# Nanobody variants against a DUF3572 family protein

Target, a DUF3572 family protein from Alphaproteobacteria: MRHEDAHVLAIRTLGWMASQEGLLDGFLSVSGASAEDLRTQADDPDFLTGVLDYLLMEDRWVLECAAELGVQPETIMGARTVLGRGDLRHWT

Starting nanobody, numbered sequentially along the chain: QLQLVESGGGLVQAGGSLRLSCTASGSVRMMGWFRQGPGKEREFVAVIDWFDGDTYYVDSVKGRFTISRDNAKNTLYLQMNSLKSEDTAVYYCAAKEIFNFKIKYWGKGTRVTVSS

Structure prediction before any mutation:
């Protein structure tokens, strides 16, 4: 999976979460992110990695999201791995 | 607020080995080690991605140090082999919280002294 494909899938995942009752609010609560962060940082790979980490906490959410987006659940996990590599190298 | 507790520091002979541990109080995205030698600025040592176990090291420790994790214990390790006097430092555990993408948390540090 290329980085740009992972980035697009993460944005689509965020969009799906926004369509679900309570999921996006749950993420904002645990992350400390604001509604403003959604508008200004939705394209930030570090922000999107957090979105995927939140979704990946619940198998049911992963299965439902994958079905709606027309991807395999493993594809969502793959996107998380790809986005995490960039963050890892910027750790320093 | 995420809490990090290091252990395992001490005095060791050059060529020896030491294993550092760091336990996190909550869910993490990444954890790693930094160190600060006498009269030096804090420098990066190693980091591990908590999701997939991918790692990154500073060149000076490659082949000698191994970073690892135990998900069940929420614990980070640093296995330090073939220790040299220049490895003498206070070693700091650092972490990014799983959802907070901008803030690193720091432990209090554990001292490692490598004697000749």
């Amino acid at each position: 999976m290329r980085h740009e494909d992972a980035h697009v899938l993460a944005i689509r995942t965020l969009g799906w979460m926004a369509s679900q009752e309570g999921l996006l609010d749950g993420f904002l609560s645990v992350s400390g992110a604001s509604a403003e962060d959604l508008r200004t940082q939705a394209d930030d790979p570090d922000f999107l990695t957090g979105v995927l980490d939140y979704l990946l906490m619940e198998d049911r959410w992963v299965l439902e999201c994958a079905a709606e987006l027309g991807v395999q659940p493993e594809t969502i996990m793959g996107a998380r791995t790809v986005l995490g590599r960039g963050d890892l190298r910027h750790w320093t | 607020q995420l809490q990090l507790v290091e252990s395992g520091g001490g005095l060791v002979q050059a060529g020896g080995s030491l294993r550092l541990s760091c336990t996190a109080s909550g869910s993490v995205r990444m954890m790693g080690w930094f160190r600060q030698g006498p009269g030096k600025e804090r420098e990066f040592v190693a980091v591990i991605d908590w999701f997939d176990g991918d790692t990154y090291y500073v060149d000076s420790v490659k082949g000698r140090f191994t970073i690892s994790r135990d998900n069940a214990k929420n614990t980070l390790y640093l296995q330090m082999n073939s220790l040299k006097s220049e490895d003498t430092a206070v070693y700091y555990c650092a972490a990014k919280e799983i959802f907070n993408f901008k803030i690193k948390y720091w432990g209090k540090g554990t001292r490692v002294t490598v004697s000749s």

All structures and outcomes described here were predicted by computation, not measured.

## Binder position 54, near target Arg85 and Leu88

Round 1 made D54S in the starting design, which served as the parent, and the mutation was predicted to be tolerated, with no real change in binding. Binder Asp54 had rested against target Leu88, whereas the serine hydrogen-bonded to target Arg85. Elsewhere, binder Phe101 gained a contact with target Asp37. The exchange seems to have been about even, and the parent was kept.

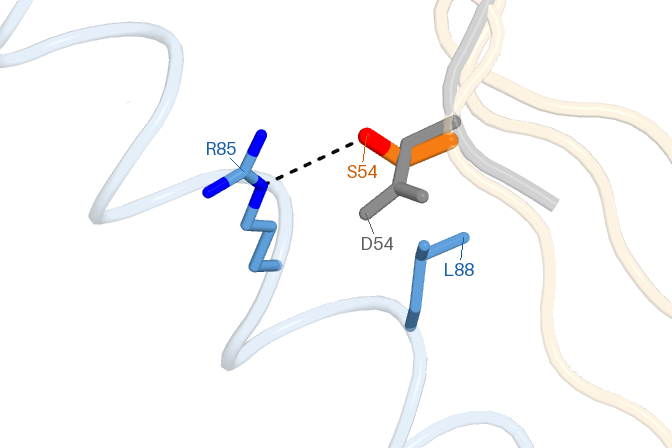
D54S beside target Arg85 and Leu88, with the old side chain in gray, the new one in orange and target residues in blue. The close-ups each come from a single predicted structure, whose polar contacts are dashed; some don't hold up in repeat predictions, and the text doesn't count them.

## The binder residues around target Asp87

In round 2, R29M was predicted to bind much worse. Binder Arg29 had formed a salt bridge with target Asp87, hydrogen-bonded to the backbone of target Asp46 and lain against target Thr49. Methionine is long but has neither a charge nor a side-chain hydrogen-bond donor, which may be why the variant could not be placed reliably on the target.

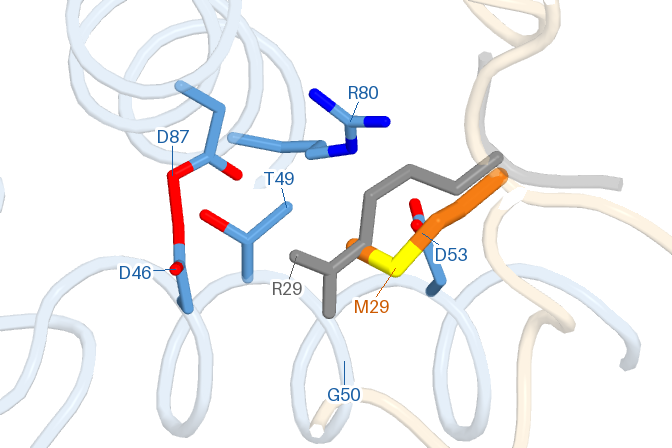
R29M with target Asp46, Thr49, Gly50, Asp53, Arg80 and Asp87.

Round 3 tried R29T, which was predicted to bind worse than the parent. Again no dependable complex emerged. Threonine can donate a hydrogen bond, but it is neutral and probably too short to span target Asp46 and Asp87. The contacts did not explain why it cost less than methionine.

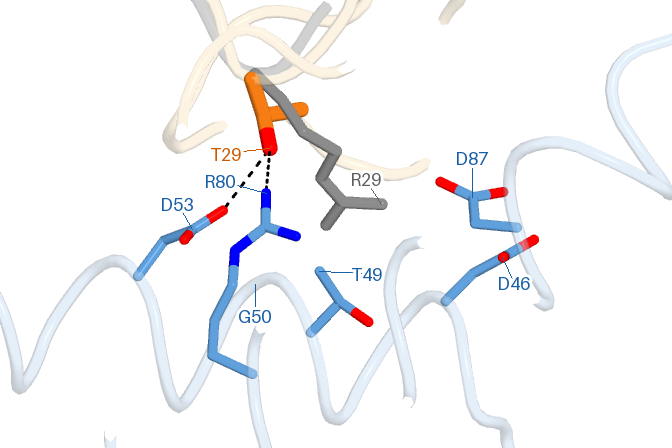
R29T with target Asp46, Thr49, Gly50, Asp53, Arg80 and Asp87.

The M30N/K96F pair of round 4 was predicted to be highly damaging. In the parent, binder Met30 touched target Asp87, Leu88 and Trp91, while binder Lys96 paired with the charge of Asp87 and lay against Trp91. The variant's binding mode was uncertain. Removing a positive charge beside an aspartate is a plausible cause, although the two mutations were not tested separately.

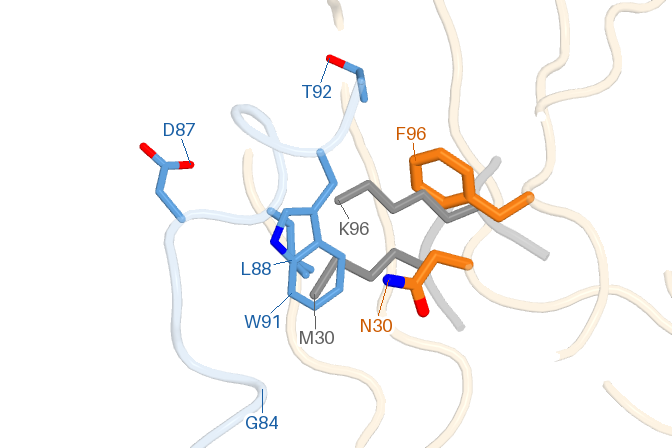
M30N/K96F with target Gly84, Asp87, Leu88, Trp91 and Thr92.

## The binder loop near target Ser31

Round 5 introduced N100G, which was predicted to bind much better and became the parent. Binder Asn100 had only grazed target Ser31, and the glycine made no consistent contact of its own. Further along the loop, binder Ile103 took over from Lys104 in packing against target Trp91.

Position 100 lies between binder Phe99 and Phe101, both of which pressed extensively on the target. Glycine permits backbone angles that other residues disfavor, so it may have let the loop seat those rings with less strain or crowding.

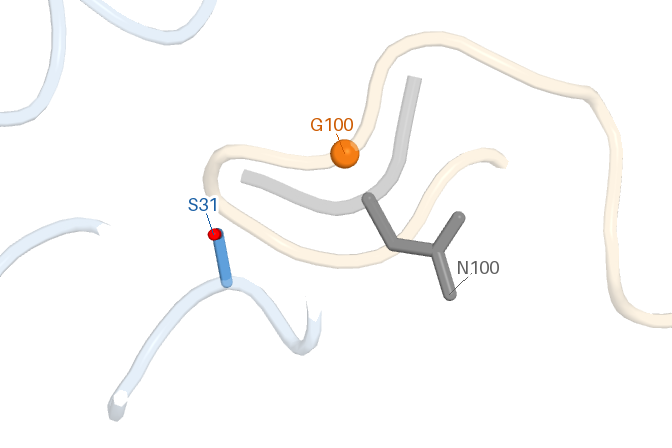
N100G beside target Ser31.

## The target surface from Arg80 to Trp91

In round 6, M30A/D54S was predicted to be advantageous, and both mutations were carried forward. Binder Met30 had contacted target Gly84, Asp87, Leu88 and Trp91, of which the alanine kept only Trp91. At binder position 54, contact with target Leu88 gave way to packing and a hydrogen bond with target Arg85. Binder Asp52 also gained a salt bridge to Arg85, and binder Arg29 no longer sat close to the like charge of target Arg80.

Better engagement of Arg85 may have outweighed the lost packing. However, D54S alone had been neutral in the starting design, so the gain could reflect M30A, the combination or the changed parent.

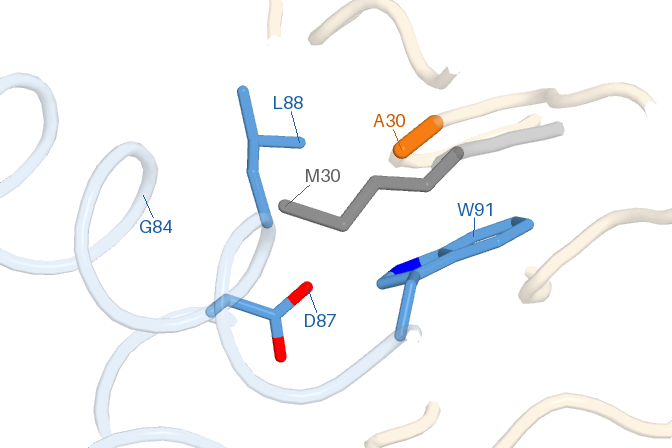
M30A with target Gly84, Asp87, Leu88 and Trp91.

Round 7 combined D52H/S54W, and predicted binding fell sharply. The mutations replaced both binder side chains that held target Arg85, the salt-bridging Asp52 and the hydrogen-bonding Ser54. No reliable complex was obtained. Histidine lacks the negative charge, and tryptophan may have been too bulky for the serine's place.

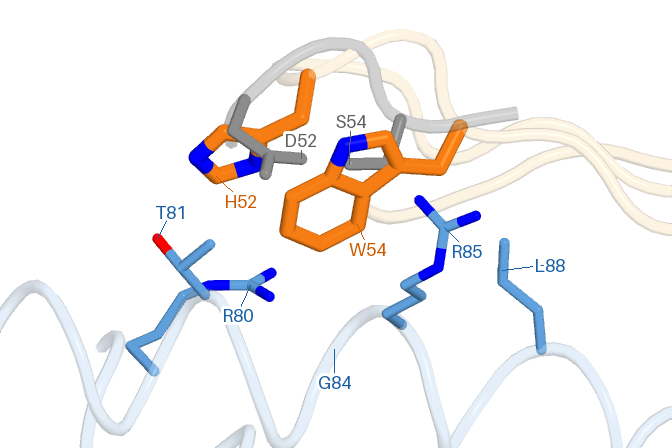
D52H/S54W with target Arg80, Thr81, Gly84, Arg85 and Leu88.

G32R/D49R, in round 8, was predicted to bind far worse. Binder Gly32 had been in marginal contact with target Trp91, and binder Asp49 had formed a salt bridge with target Arg80 while touching Leu88. The variant had no trustworthy placement. An arginine at 49 would be expected to repel Arg80, and one at 32 could crowd the space for Trp91, so either might have been responsible.

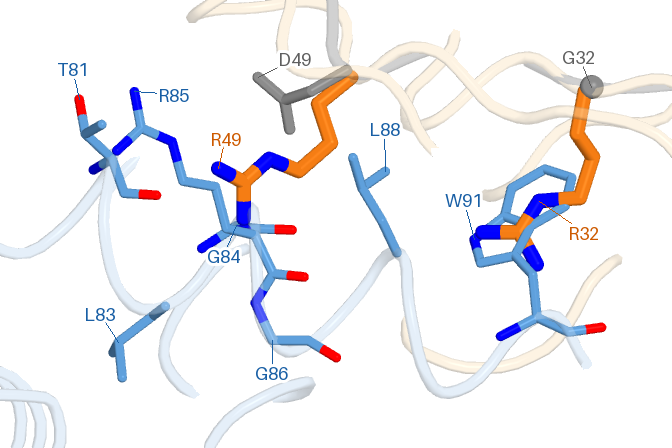
G32R/D49R laid onto the parent's pose, with target Thr81, Leu83, Gly84, Arg85, Gly86, Leu88 and Trp91.

Round 9 tested D52L/A95I, a pair predicted to be severely damaging. Leucine could not replace the salt bridge from binder Asp52 to target Arg85. Binder Ala95 had scarcely reached target Trp91, and a branched side chain there may have disturbed the base of the binder's loop. With the modelled complex uncertain, neither explanation could be singled out.

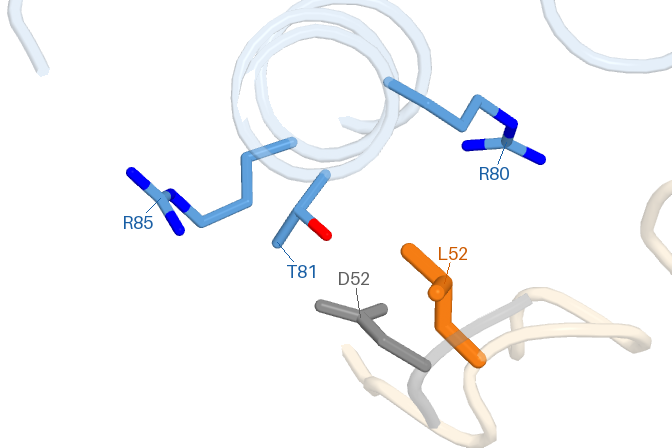
D52L with target Arg80, Thr81 and Arg85.

## Binder position 29, between target Asp46 and Asp87

In round 10, R29K was predicted to bind much worse. The lysine kept the hydrogen bond to the backbone of target Asp46, added a salt bridge to that residue and hydrogen-bonded to target Thr49. Binder Phe51 also gained contact with target Thr81. Missing, however, was the arginine's salt bridge to target Asp87. Positive charge alone was apparently insufficient, perhaps because arginine's broad guanidinium group can link separate partners that lysine's single amino group cannot.

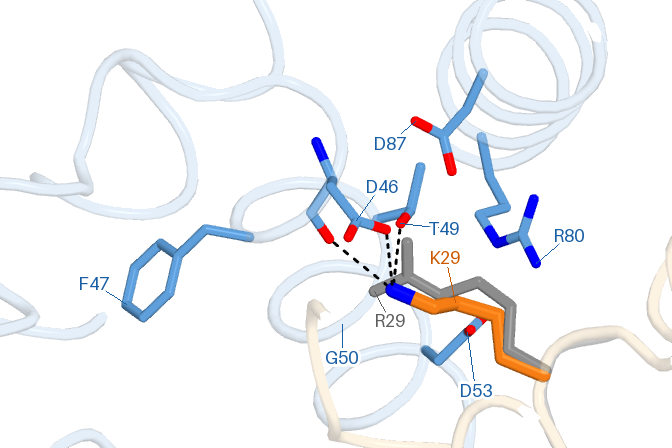
R29K with target Asp46, Phe47, Thr49, Gly50, Asp53, Arg80 and Asp87.

## The binder strand beside target Leu88

Round 11 brought T55W/K104R, which was predicted to bind better and became the parent. Binder residue 55 only brushed target Leu88 before and after, and residue 104 had no stable target contact as either lysine or arginine. Elsewhere, binder Phe51 gained target Thr81, binder Tyr56 lost target Thr92, and binder Arg29 again came near the like charge of target Arg80. These shifts did not clearly explain the improvement, and neither mutation could be credited alone.

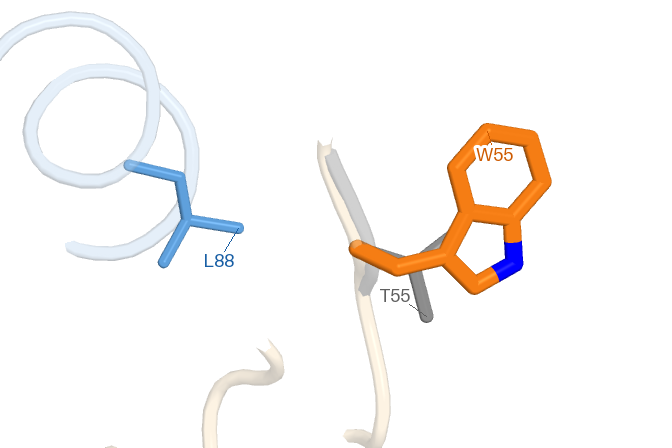
T55W beside target Leu88.

Y56F was predicted to be damaging in round 12. Binder Tyr56 had lain against target Leu88 and Arg89, whereas the phenylalanine contacted Arg89 and Thr92. Binder Phe51 lost target Thr81, and the backbone hydrogen bond from binder Lys102 to target Asp46 disappeared, although binder Arg29 was no longer close to target Arg80. Only a hydroxyl had been removed, which suggests that it helped position the ring and, indirectly, other parts of the interface.

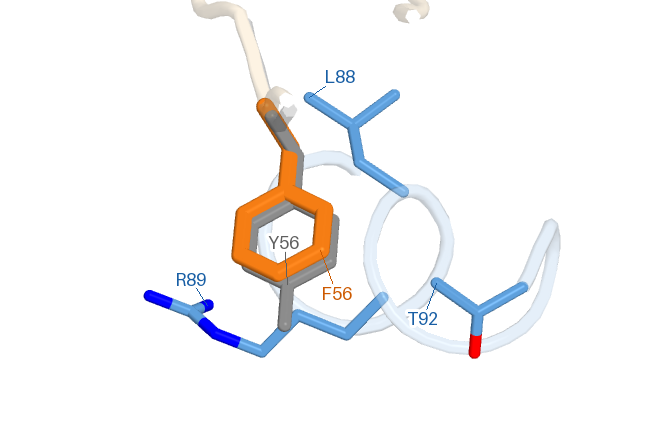
Y56F with target Leu88, Arg89 and Thr92.

Round 13 made Y56F/K96L, and the variant was predicted to bind far worse. In this parent, binder Lys96 formed salt bridges with both target Asp46 and Asp87 and rested on Trp91. Leucine could offer packing but no charge, and the variant found no convincing position on the target. Since Y56F alone had cost less in the same parent, the extra damage pointed to the loss of Lys96.

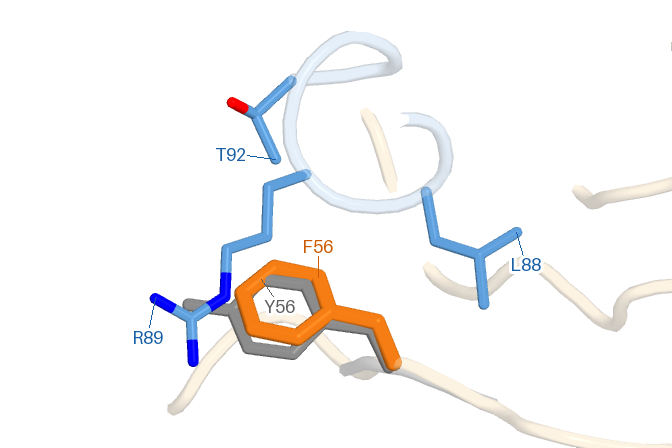
Y56F, from the Y56F/K96L pair, with target Leu88, Arg89 and Thr92.

## The acidic patch at target Asp46, Asp53 and Asp87

In round 14, R29K/I103T was predicted to bind worse. Binder Arg29 had salt-bridged to both target Asp46 and Asp87, while the lysine bonded to Asp46 and Thr49 and left Asp87 behind. Threonine at binder position 103 lost the isoleucine's contact with target Trp91. Binder Phe51 shifted from target Thr81 to Met77, binder Tyr56 shifted from target Leu88 to Thr92, and binder Lys96 added packing against Asp46. The penalty was smaller than for R29K alone, but the parents differed, so this did not show that I103T helped.

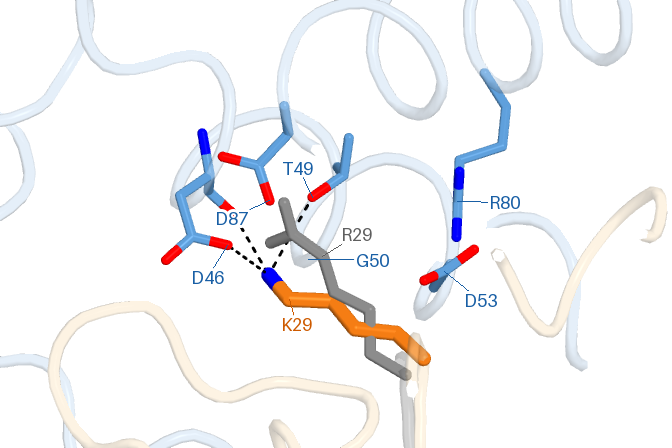
R29K with target Asp46, Thr49, Gly50, Asp53, Arg80 and Asp87.

R29K/F99L followed in round 15 and was predicted to be highly damaging. Binder Lys29 hydrogen-bonded to target Thr49 and the Asp46 backbone but made neither of the arginine's salt bridges. Binder Leu99 touched the same target residues as the phenylalanine had: Val30, Ser31, Asp53, Tyr54 and Met57. Binder Tyr56 again traded target Leu88 for Thr92, and binder Lys102 lost its backbone bond to Asp46. Leucine may have filled its site less fully, but R29K had already carried a large penalty by itself, so the cost of F99L remained unknown.

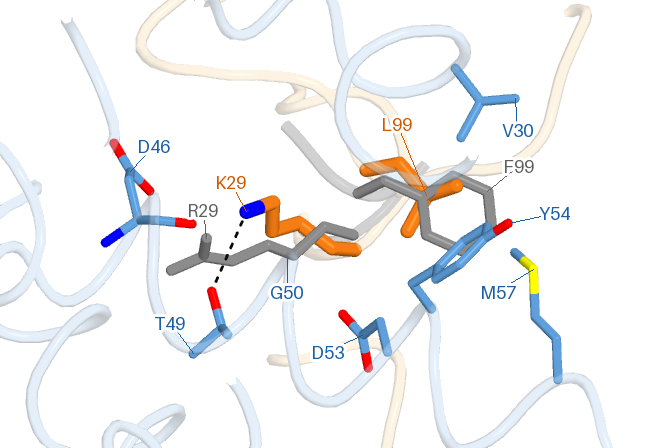
R29K/F99L with target Val30, Asp46, Thr49, Gly50, Asp53, Tyr54 and Met57.

Round 16 tried R29E, which was predicted to bind much worse. The glutamate gave up the arginine's contacts with target Asp46, Thr49 and Asp87. It formed a salt bridge with target Arg80 but also lay against the like charge of target Asp53. Binder Ile98 lost contact with Asp53, binder Lys102 lost its bond to Asp46, and binder Tyr56 moved from target Leu88 to Thr92. One favorable charge pair apparently could not pay for placing an acid in mostly acidic surroundings.

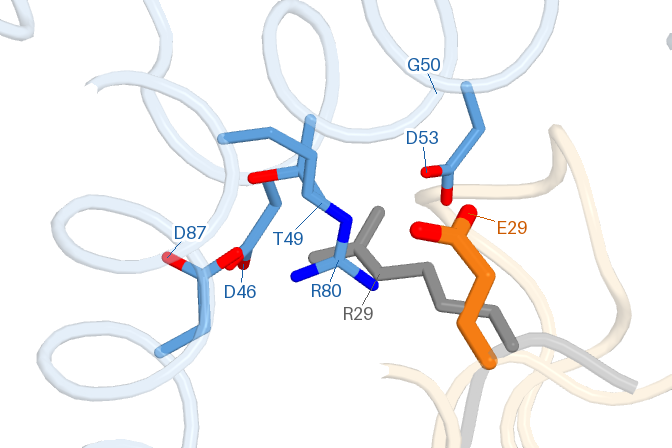
R29E with target Asp46, Thr49, Gly50, Asp53, Arg80 and Asp87.

## The binder's Phe101 loop and its base

In round 17, G100A/F101I was predicted to be severely damaging. Binder Phe101 had spread across target Asp37, Gln41, Asp46 and Phe47, whereas isoleucine reached only Ala33 and Phe47. The faint contacts of binder residue 100 moved from target Asp46 and Gly50 to Ser31. Binder Arg29 lost its salt bridge to target Asp87 along with its proximity to Arg80, and binder Phe51 lost target Thr81. Removing the flat ring, restricting the backbone or both may have unseated the loop.

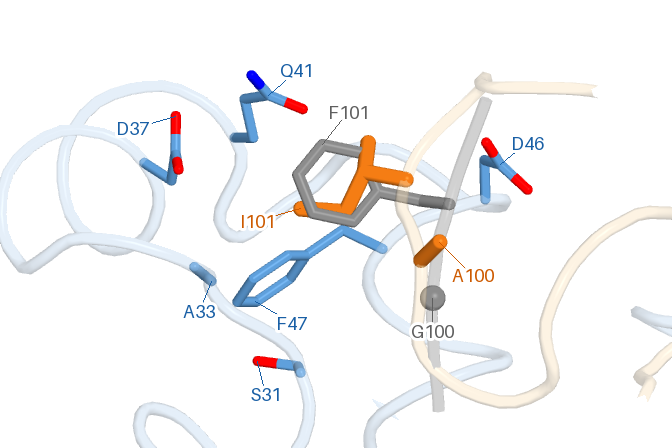
G100A/F101I with target Ser31, Ala33, Asp37, Gln41, Asp46 and Phe47.

With A95L in round 18, predicted binding was far worse. Leucine at binder position 95 made only glancing contact with target Trp91, as alanine had. Further away, binder Phe51 lost target Thr81 and binder Tyr56 lost target Leu88. The direct contacts did not account for so large a drop. Added bulk may have disturbed the nanobody's own packing, which would also fit the earlier variant containing A95I.

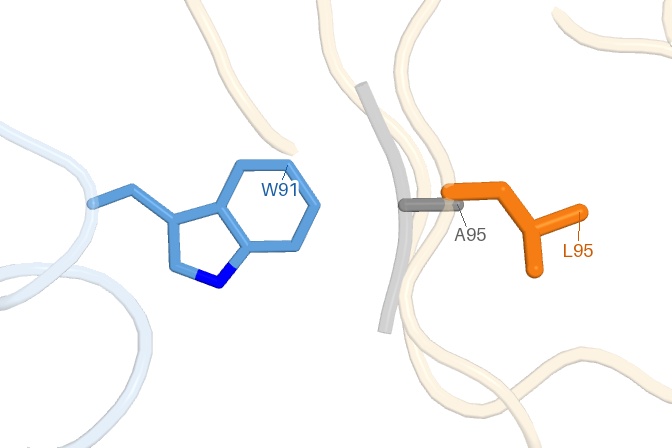
A95L beside target Trp91.

## The whole interface

The best design was the parent established in round 11. It carried M30A/D54S/T55W/N100G/K104R and was predicted to bind much better than the starting nanobody, with a confidently modelled interface.

Its sequence: QLQLVESGGGLVQAGGSLRLSCTASGSVRAMGWFRQGPGKEREFVAVIDWFDGSWYYVDSVKGRFTISRDNAKNTLYLQMNSLKSEDTAVYYCAAKEIFGFKIRYWGKGTRVTVSS

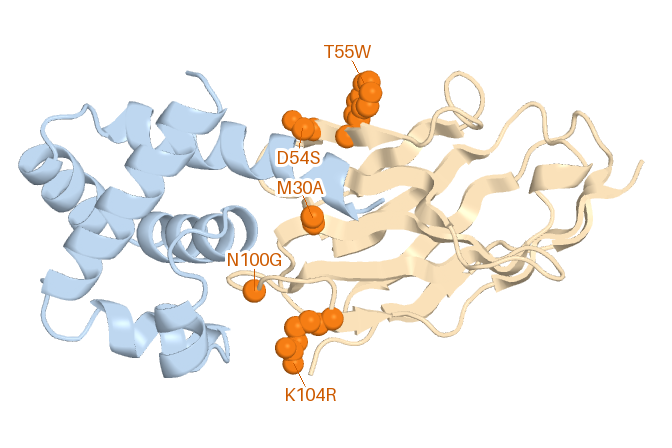
The whole final complex, with the target in pale blue, the binder in pale orange and the side chains that differ from the start as orange spheres.

The predictions favored a binder whose charges matched two neighboring regions of the target. Binder Arg29 and Lys96 both engaged target Asp46 and Asp87, and arginine outperformed every replacement tried at 29, including lysine. On the basic side, binder Asp49 paired with target Arg80, while binder Asp52 and a small polar Ser54 held target Arg85. Support for the two binder aspartates came only from double mutants.

The favored packing was largely aromatic. Binder Phe99 covered the patch around target Val30, Tyr54 and Met57, and binder Phe101 lay by target Phe47, with glycine preferred between them. Binder Tyr56, hydroxyl included, suited target Leu88 and Arg89, and binder Phe51 met target Leu56, Arg80 and Thr81. Target Trp91 was surrounded by binder Ala30, Phe34, Phe44, Val47, Lys96 and Ile103, although several of these were never varied.

The predictions argued against neutralizing or reversing the paired charges and against enlarging binder Ala95. With less certainty, because the mutations came in pairs, they also disfavored bulky residues at binder positions 32 and 54 and replacement of the binder's Gly100 and Phe101.